# Two Helices and a Loop on the Copper Chaperone PCu(A)C

The target is the copper chaperone PCu(A)C from Psychrosphaera.

Target sequence: MNKFLTLLIVLTGLYCQSTFALDIEVKNGVVRAPIPGMANTVGYMELTNNSNDNIILTSAKSAVADRVEVHDHIMNDGVMKMVKLDSLTITANETKRFQTGGLHLMFIGLDHKEAMKKTIDVTFIFQDGSEQVVTFNVKSIHQHHH

Starting minibinder, the first baseline: ESQEEVERIIERLQREVEELLEELERRKERGEDENDPEVRRIRRKLKRKIKMYEVYLFFGAPPDVVDKIFNQ

The two are predicted to dock like this:
Amino acid sequence: MNKFLTLLIVLTGLYCQSTFALDIEVKNGVVRAPIPGMANTVGYMELTNNSNDNIILTSAKSAVADRVEVHDHIMNDGVMKMVKLDSLTITANETKRFQTGGLHLMFIGLDHKEAMKKTIDVTFIFQDGSEQVVTFNVKSIHQHHH
Amino acid sequence: ESQEEVERIIERLQREVEELLEELERRKERGEDENDPEVRRIRRKLKRKIKMYEVYLFFGAPPDVVDKIFNQ
Repeated sequence: MNKFLTLLIVLTGLYCQSTFALDIEVKNGVVRAPIPGMANTVGYMELTNNSNDNIILTSAKSAVADRVEVHDHIMNDGVMKMVKLDSLTITANETKRFQTGGLHLMFIGLDHKEAMKKTIDVTFIFQDGSEQVVTFNVKSIHQHHH
Repeated sequence: ESQEEVERIIERLQREVEELLEELERRKERGEDENDPEVRRIRRKLKRKIKMYEVYLFFGAPPDVVDKIFNQ
């Protein structure tokens, strides 16, 4: 058995293991730029489960805020209420779309120095203890000044 | 549809809030402080506009919520 061939197989295997898992795919991550003096803002994304198993998002965090929570709206006796979700299940091959008036990320207790950047990182924590860091674009309203 | 309309309302409210903040800055540059009656009036308007902006931002507020705000 050739020792060079064995080493190449091991190195190739290591590179394949470094391939990022495609079980959860996050696209179009955006955070609305905060108004000066506001403590909170919202973010949106598209979250796709590319696996054959349910995947459960349990929490999120970012340096831009004290807390990041997943919120949704429910209708209770004709009254719309915003609720914090303790977890979000994404079933096999499902895409969850976050949008105005629906599922959204709530960024609570903003650090405005961090929130003035063009991009921010959000870390998602799943029920199996895995983490995924995703870069979100801060949606500027520059054209809305004067 | 209604999401697009809500987004336009959010953008308008954000512009209005920013204009009030800029007006407060101009008044501070002229030596008007937090005890000035007009500065206090603008701060109260700013609080109401921020609240309306937050309701639309977080809820995608329907028109009847807007009516409640204006009728109180």

Everything said here about structure or binding is a computed prediction; nothing has been measured.

## The helix faces near Ile35 and Met38

The first mutant carries V17M. Val17, on the binder's helix 1, packs against the target's Ile35. Predicted binding is reduced, and the baseline stays as it was. The model settles on no definite pose, so Met17's contacts cannot be read. Both side chains are nonpolar, so the likelier problem is shape: methionine is longer and more flexible than valine.

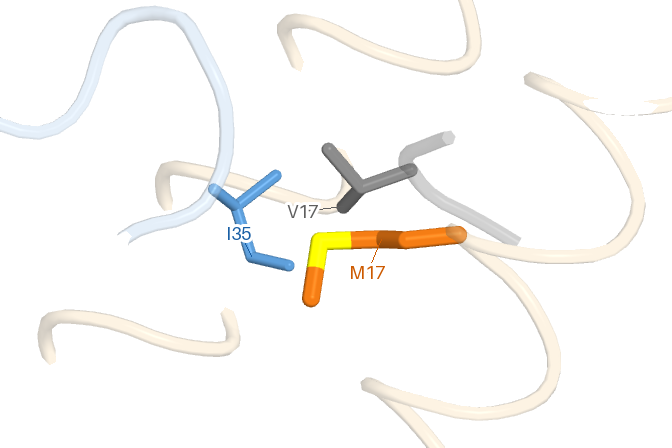
V17M beside the target's Ile35, with the old side chain in gray, the new one in orange and the target in blue. Here and below, any dashes link polar atoms that lie close in one sampled model; the text goes by what most predictions agree on, which may be fewer bonds.

The next mutant is L21P/E22N/E54N. On helix 1, Leu21 lightly touches the target's Ile35 and Pro36, while Glu22 has no lasting contact; on helix 2, Glu54 packs on Met38. The trio is expected to reduce affinity and is not kept. Its pose is too uncertain to show new contacts. Proline tends to disrupt the middle of a helix, which may contribute, but the three changes cannot be separated.

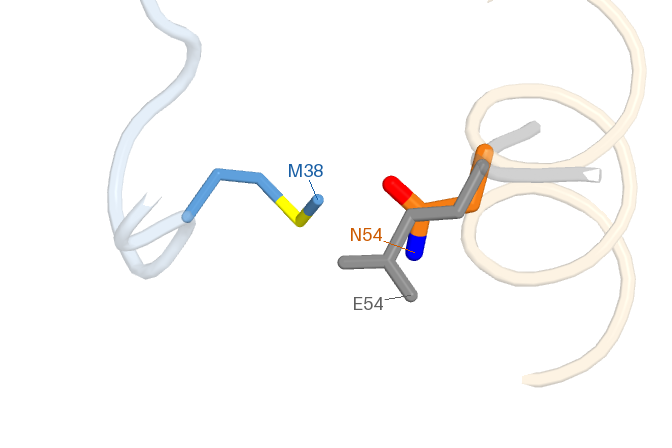
E54N, one of the three changes, near the target's Met38.

## The loop and the start of helix 1

V65K lies in the loop after helix 2, where Val65 has no steady partner on the target. The change is predicted to be advantageous, and Lys65 joins the baseline. The backbone of residue 65 now hydrogen-bonds with that of the target's Met80, as does the backbone of Asp67. Gln14 gains a hydrogen bond to Arg32, while Glu7 loses its salt bridge to that arginine and Val6 its packing on Thr100. The contacts do not show what the lysine side chain itself adds.

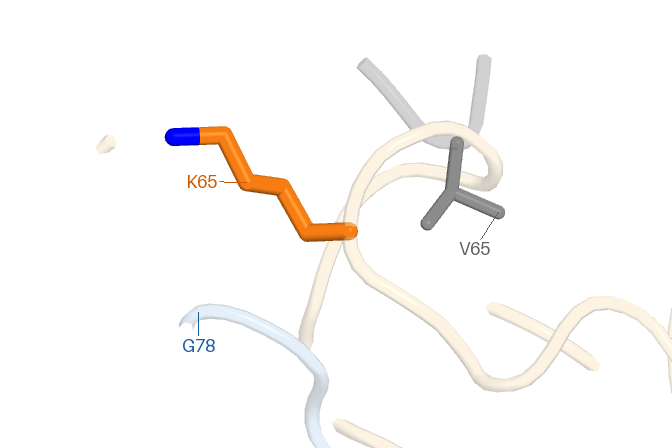
V65K near the target's Gly78, with the old binder laid onto the new pose.

Q3P/V6F alters the start of helix 1. Gln3 packs on the target's Gln99, and Val6 lightly touches Thr100. The pair is predicted to destabilize the complex, so both original residues remain. No reliable new contacts emerge. Proline lacks the polar side-chain amide that glutamine offers beside Gln99, a possible reason, though Phe6 may be equally responsible.

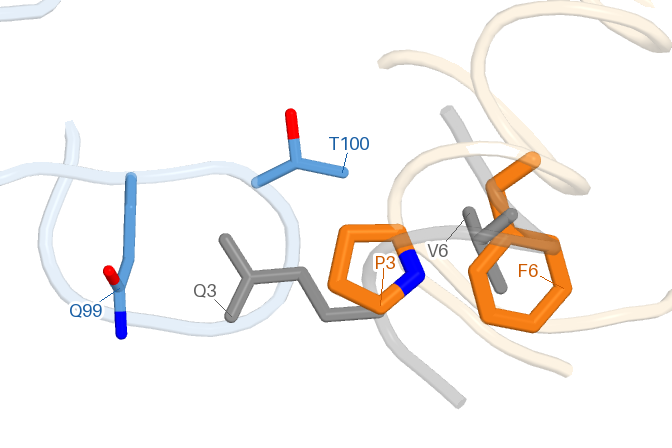
Q3P and V6F near the target's Gln99 and Thr100.

V55A shortens a helix 2 side chain that has no steady contact with the target. Predicted binding is unchanged, and the baseline keeps Val55. Ala55 also finds no partner, although Val6 regains packing on Thr100. A position facing no target residue would plausibly accept this loss of bulk.

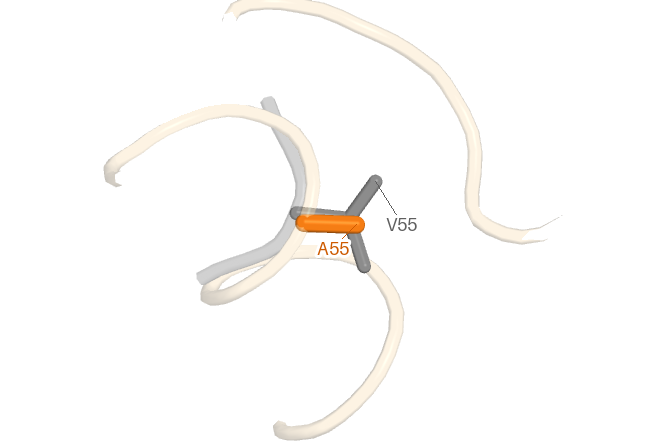
V55A on helix 2, with no target residue close enough to be drawn.

## The nonpolar face of helix 2

I50Q/Y56L changes two helix 2 residues: Ile50 packs on the target's Ile35, and Tyr56 lightly touches Thr100. The pair is predicted to be severely damaging and is dropped. The mutant has no dependable pose. Glutamine's polar amide probably suits the nonpolar Ile35 less well than isoleucine does, but the loss of Tyr56 may also matter.

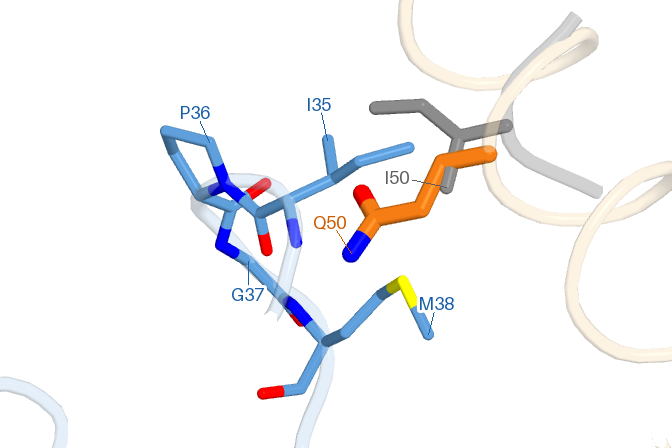
I50Q near the target's Ile35, Pro36, Gly37 and Met38, with the mutant laid onto the earlier pose.

L57E places a negative charge where Leu57 packs on the target's Arg32 and Val42. The change is predicted to be tolerated, with no clear gain or loss, and Leu57 stays. Glu57 forms a salt bridge with Arg32, hydrogen-bonds to Tyr44 and Thr100, and still packs on Val42. Gln14 gives up its hydrogen bond to Arg32. The new charge pairing may offset the lost nonpolar surface.

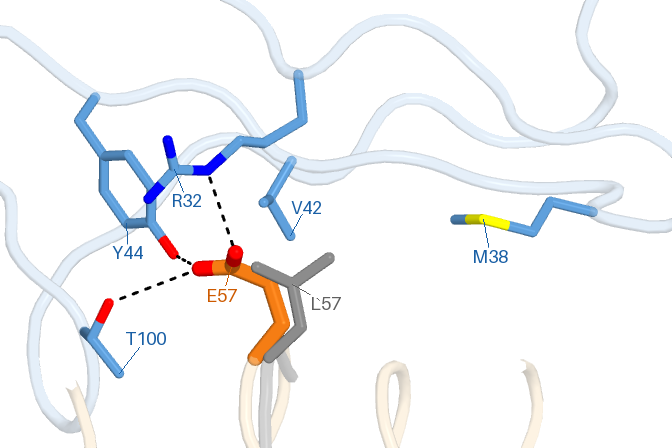
L57E among the target's Arg32, Met38, Val42, Tyr44 and Thr100.

L57M/F58N/F59Q rewrites three neighbours. Leu57 packs on the target's Arg32 and Val42. Phe58 packs on Met38, Asn40, Thr41, Val42, Met82 and Met106, and its backbone hydrogen-bonds to His73. Phe59 covers Met80, Lys81 and Met82. The mutant is expected to reduce affinity greatly, and the baseline stands. Its new contacts are unresolved. Replacing two large aromatic rings with polar amides likely sacrifices nonpolar packing, though the share of each change is unknown.

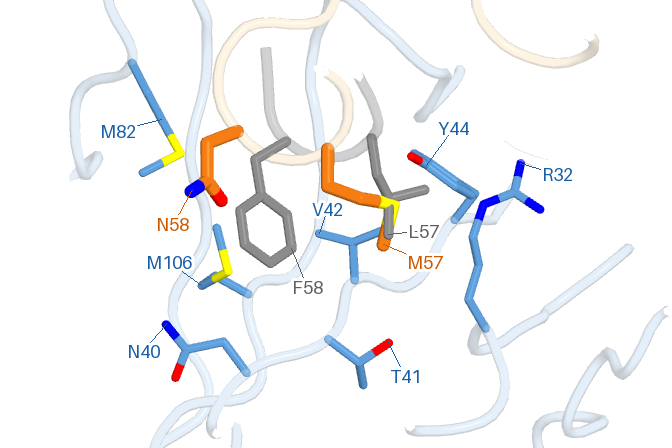
F58N and L57M near the target's Arg32, Val42, Met82 and Met106.

L21R/I50L/F59I spans both helices. Leu21 packs on the target's Pro36, Ile50 on Ile35, and Phe59 on Met80, Lys81 and Met82. Predicted binding is reduced, and none of the three is kept. The pose is again indefinite. Isoleucine is nonpolar but lacks phenylalanine's broad ring, which may weaken cover over the methionines; Arg21 and Leu50 remain equally possible causes.

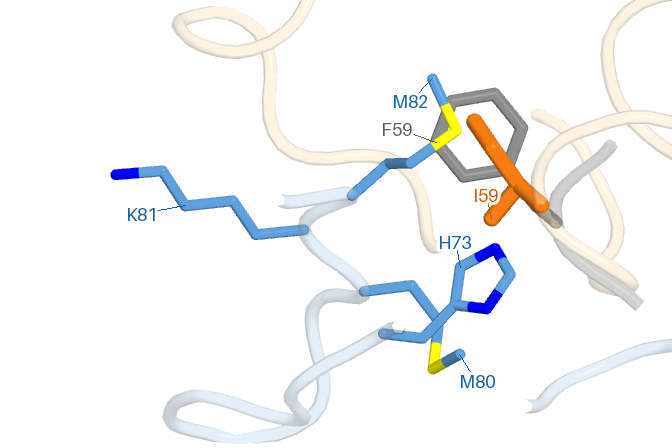
F59I near the target's His73, Met80, Lys81 and Met82.

## The charged side of helix 1 and the loop

I10L/Q14E alters helix 1. Ile10 lightly touches the target's Arg32 and Thr100; Gln14 hydrogen-bonds to Arg32 and packs on Ile141. The pair is predicted to stabilize the complex greatly, and Leu10 and Glu14 enter the baseline. Leu10 now packs on Ile141, while Glu14 packs on Ile35 and His142 and hydrogen-bonds to His142. Glu7 recovers its salt bridge with Arg32, and Ile50 packs on Gly37. A negative charge plausibly suits the surroundings of Arg32, but the two changes were not tested apart.

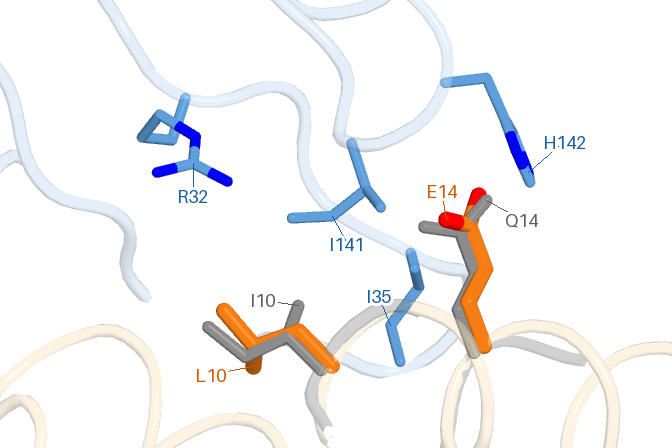
Q14E and I10L near the target's Arg32, Ile35, Ile141 and His142, with the old binder laid onto the new pose.

E54A/D67E/F70P touches helix 2 and the loop. Glu54 packs on the target's Met38, and Phe70 on Met82; Asp67 packs on Lys81 and shares a backbone hydrogen bond with Met80. Predicted binding is improved, and all three changes are carried forward. Ala54 still packs on Met38, while Pro70 has no steady contact. Glu67 keeps Asp67's contacts and adds a side-chain hydrogen bond to Met82's backbone, perhaps because glutamate is longer. Glu7 also gains a salt bridge with Lys139, whereas Glu14 loses its hydrogen bond to His142. Credit belongs to the trio.

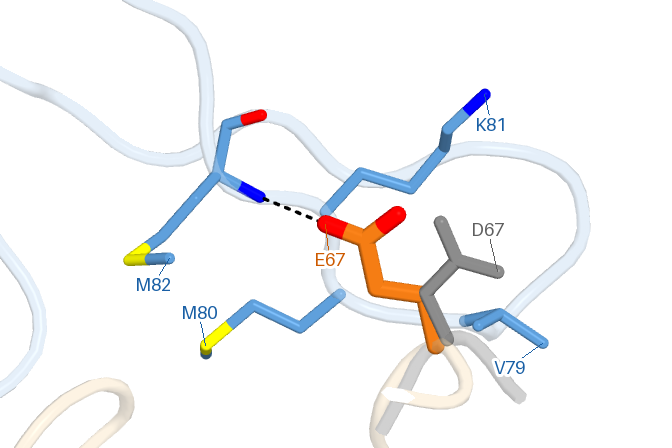
D67E near the target's Val79, Met80, Lys81 and Met82.

I50V/K65A/V66I trims or reshapes three positions. Ile50 packs on the target's Met38, Lys65 shares a backbone hydrogen bond with Met80, and Val66 lightly touches Val79 and Met80. The combination is predicted to be highly damaging and is rejected. Val50 packs on Ile35 instead, Ala65 loses the backbone bond, and Ile66 keeps only light contact. Phe59 also leaves Lys81. The weaker hold on the Met80 strand may explain the drop, without identifying which change causes it.

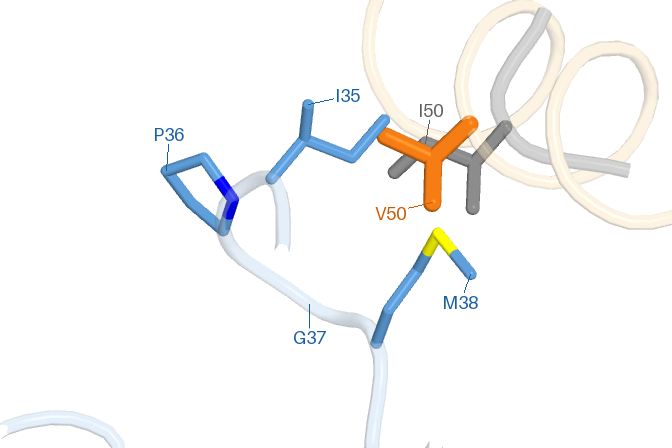
I50V near the target's Ile35, Pro36, Gly37 and Met38.

## The turn after helix 2 and its neighbours

G60L fills the turn where Gly60 lightly meets the target's Thr100 and Gly101. It is expected to reduce affinity greatly, so glycine stays. No trustworthy pose shows where Leu60 goes. Glycine has no side chain, so leucine's bulk may crowd this turn.

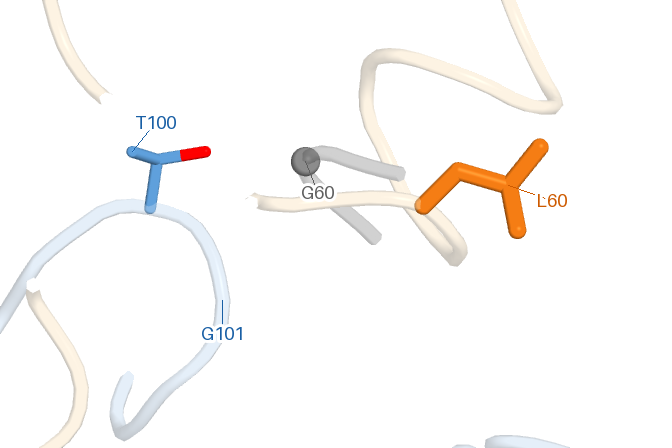
G60L near the target's Thr100 and Gly101, with the mutant laid onto the earlier pose.

V6E/V66E/E67N combines one helix 1 change with two in the loop. Val6 grazes the target's Thr100, and Val66 grazes Val79 and Met80. Glu67 packs on Lys81 and hydrogen-bonds to Met80 and Met82. The mutant is predicted to destabilize the complex severely, and the baseline is retained. Glu6 still grazes Thr100, but Glu66 and Asn67 have no steady contacts, and Lys65 loses its backbone bond to Met80. Asparagine is shorter than glutamate and uncharged, a plausible part of the loss.

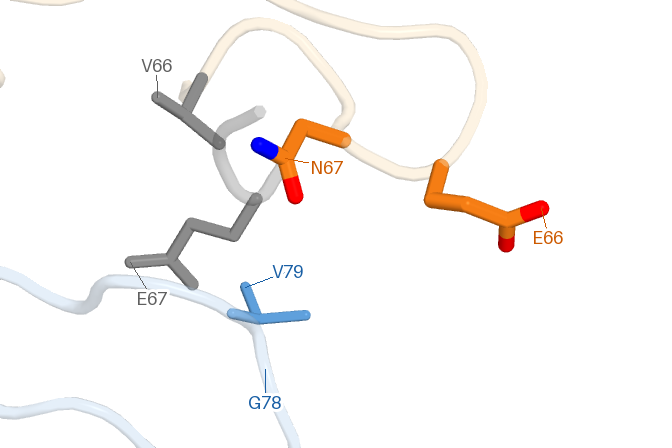
E67N and V66E near the target's Gly78 and Val79, with the old binder laid onto the new pose.

E14L/L57E moves a negative charge from one helix to the other. Glu14 forms a salt bridge with the target's Arg32 and packs on Ile141; Leu57 packs on Val42. Predicted binding is reduced, and neither change is kept. Leu14 packs on Ile35, Ile141 and His142, while Glu57 takes up a salt bridge with Arg32 and hydrogen bonds to Tyr44. However, Glu7 loses its salt bridges to Arg32 and Lys139. Losing charge pairing along helix 1 may outweigh the new contacts.

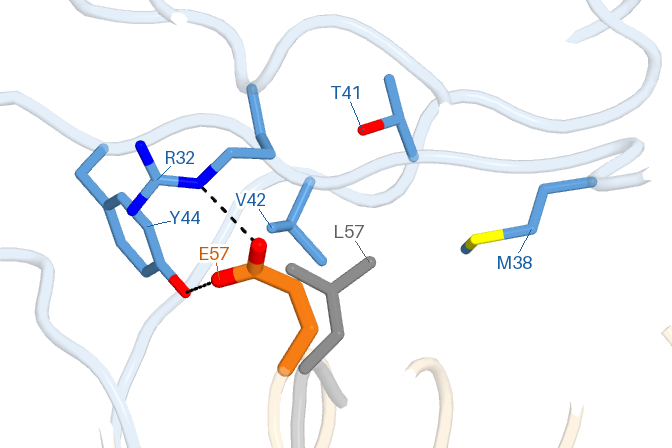
L57E near the target's Arg32, Met38, Thr41, Val42 and Tyr44.

F59K/V66F exchanges one aromatic ring for a charge and adds another ring nearby. Phe59 packs on the target's His73, Met80, Lys81 and Met82; Val66 lightly touches Val79 and Met80. The pair is predicted to be severely damaging, and both original residues stay. Lys59 keeps only a backbone hydrogen bond to His73, and Phe66 finds no steady partner. A positive charge near Lys81 and the methionines is probably unfavourable, but Phe66 may share the blame.

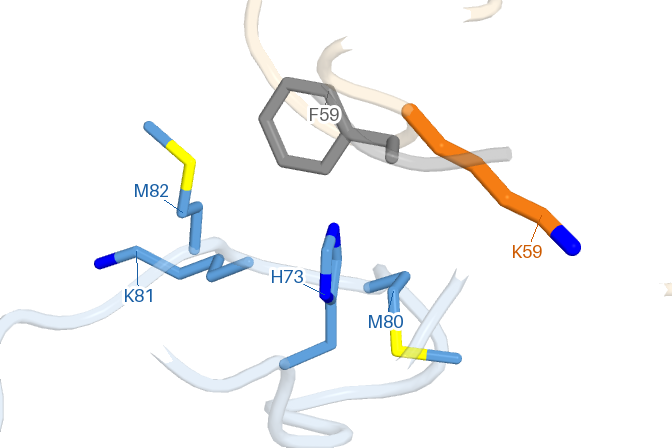
F59K near the target's His73, Met80, Lys81 and Met82.

F58K tests the neighbouring ring alone. Phe58 packs on the target's Met38, Asn40, Val42, Met82 and Met106, with a backbone hydrogen bond to His73. Predicted binding falls sharply, and phenylalanine remains. Lys58 keeps the backbone bond and its packing on Met82 and Met106, but loses Met38, Asn40 and Val42. A charged side chain likely fits this mostly nonpolar patch poorly.

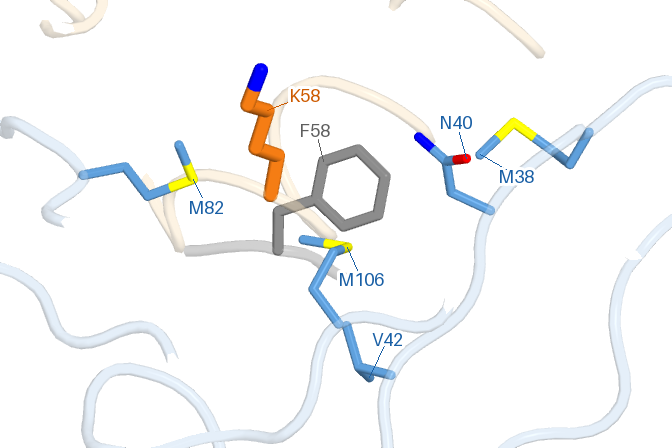
F58K among the target's Met38, Asn40, Val42, Met82 and Met106.

V66D is another single change, in the loop where Val66 lightly touches the target's Val79 and Met80. It is expected to reduce affinity greatly, and valine stays. Asp66 has no steady contact, and Phe59 loses its packing on Lys81 and Met82. A negative charge beside nonpolar Val79 and Met80 is a plausible cause.

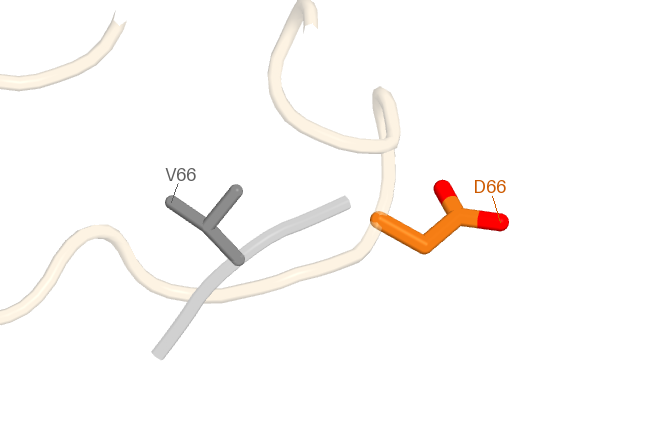
V66D in the loop, with the old binder laid onto the new pose and no target residue close enough to be drawn.

Q3E/L21D adds acidic residues at two points on helix 1. Gln3 hydrogen-bonds to the target's Gln99 and packs on Thr100; Leu21 packs on Pro36. Predicted binding is improved, and both changes join the baseline. Glu3 forms a salt bridge with Arg97 and still packs on Thr100, while Asp21 still packs on Pro36. Glu18 gains a hydrogen bond to His142. Opposite charges at Glu3 and Arg97 offer a likely reason, but Asp21's share is unresolved.

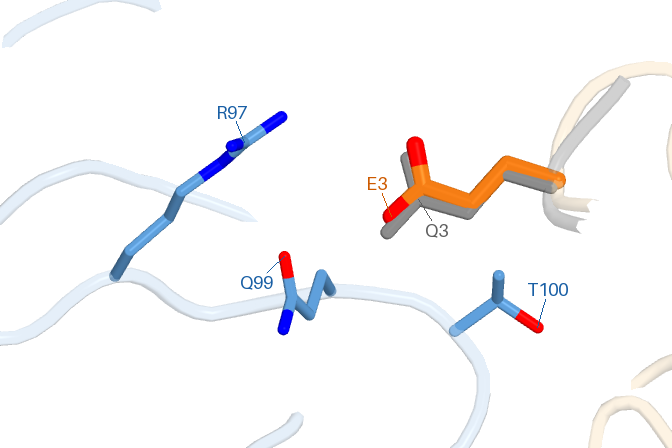
Q3E near the target's Arg97, Gln99 and Thr100.

This last mutant is the overall best, with predicted binding far better than the starting design's.

Final design: ESEEEVERILERLEREVEELDEELERRKERGEDENDPEVRRIRRKLKRKIKMYAVYLFFGAPPDKVEKIPNQ

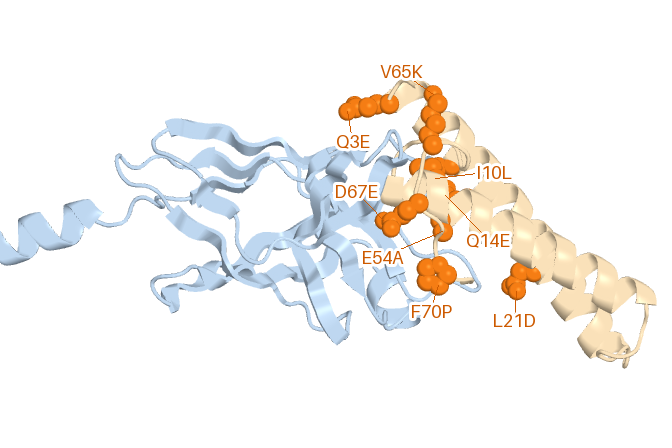
The whole final complex, with the target pale blue, the binder pale orange and the side chains that differ from the start shown as orange spheres.

## What this target wants from a binder

The predictions favor a nonpolar, aromatic centre on helix 2. Phe58 has the clearest support, since lysine alone is severely damaging there. Phe59 covers His73 and the Met80 to Met82 strand; glutamine, isoleucine and lysine all appear in weaker mutants, though never alone. Ile50 is likewise best left in place, with the same doubt.

Helix 1 favors acidic residues facing the target's basic ones: Glu3 toward Arg97, Glu7 toward Arg32 and Lys139, and Glu14 toward Arg32. The gains at 3 and 14 came in pairs. Val17 should stay compact beside Ile35.

In the loop, Lys65 is favored on its own evidence, and Glu67 as part of a group; both hold the Met80 strand through backbone bonds. Val66 should not become aspartate, nor Gly60 leucine. Position 55 accepts alanine, and position 57 accepted glutamate when tested alone in an earlier baseline. Above all, avoid putting charge into the methionine-rich patch or giving up acidic partners for Arg32.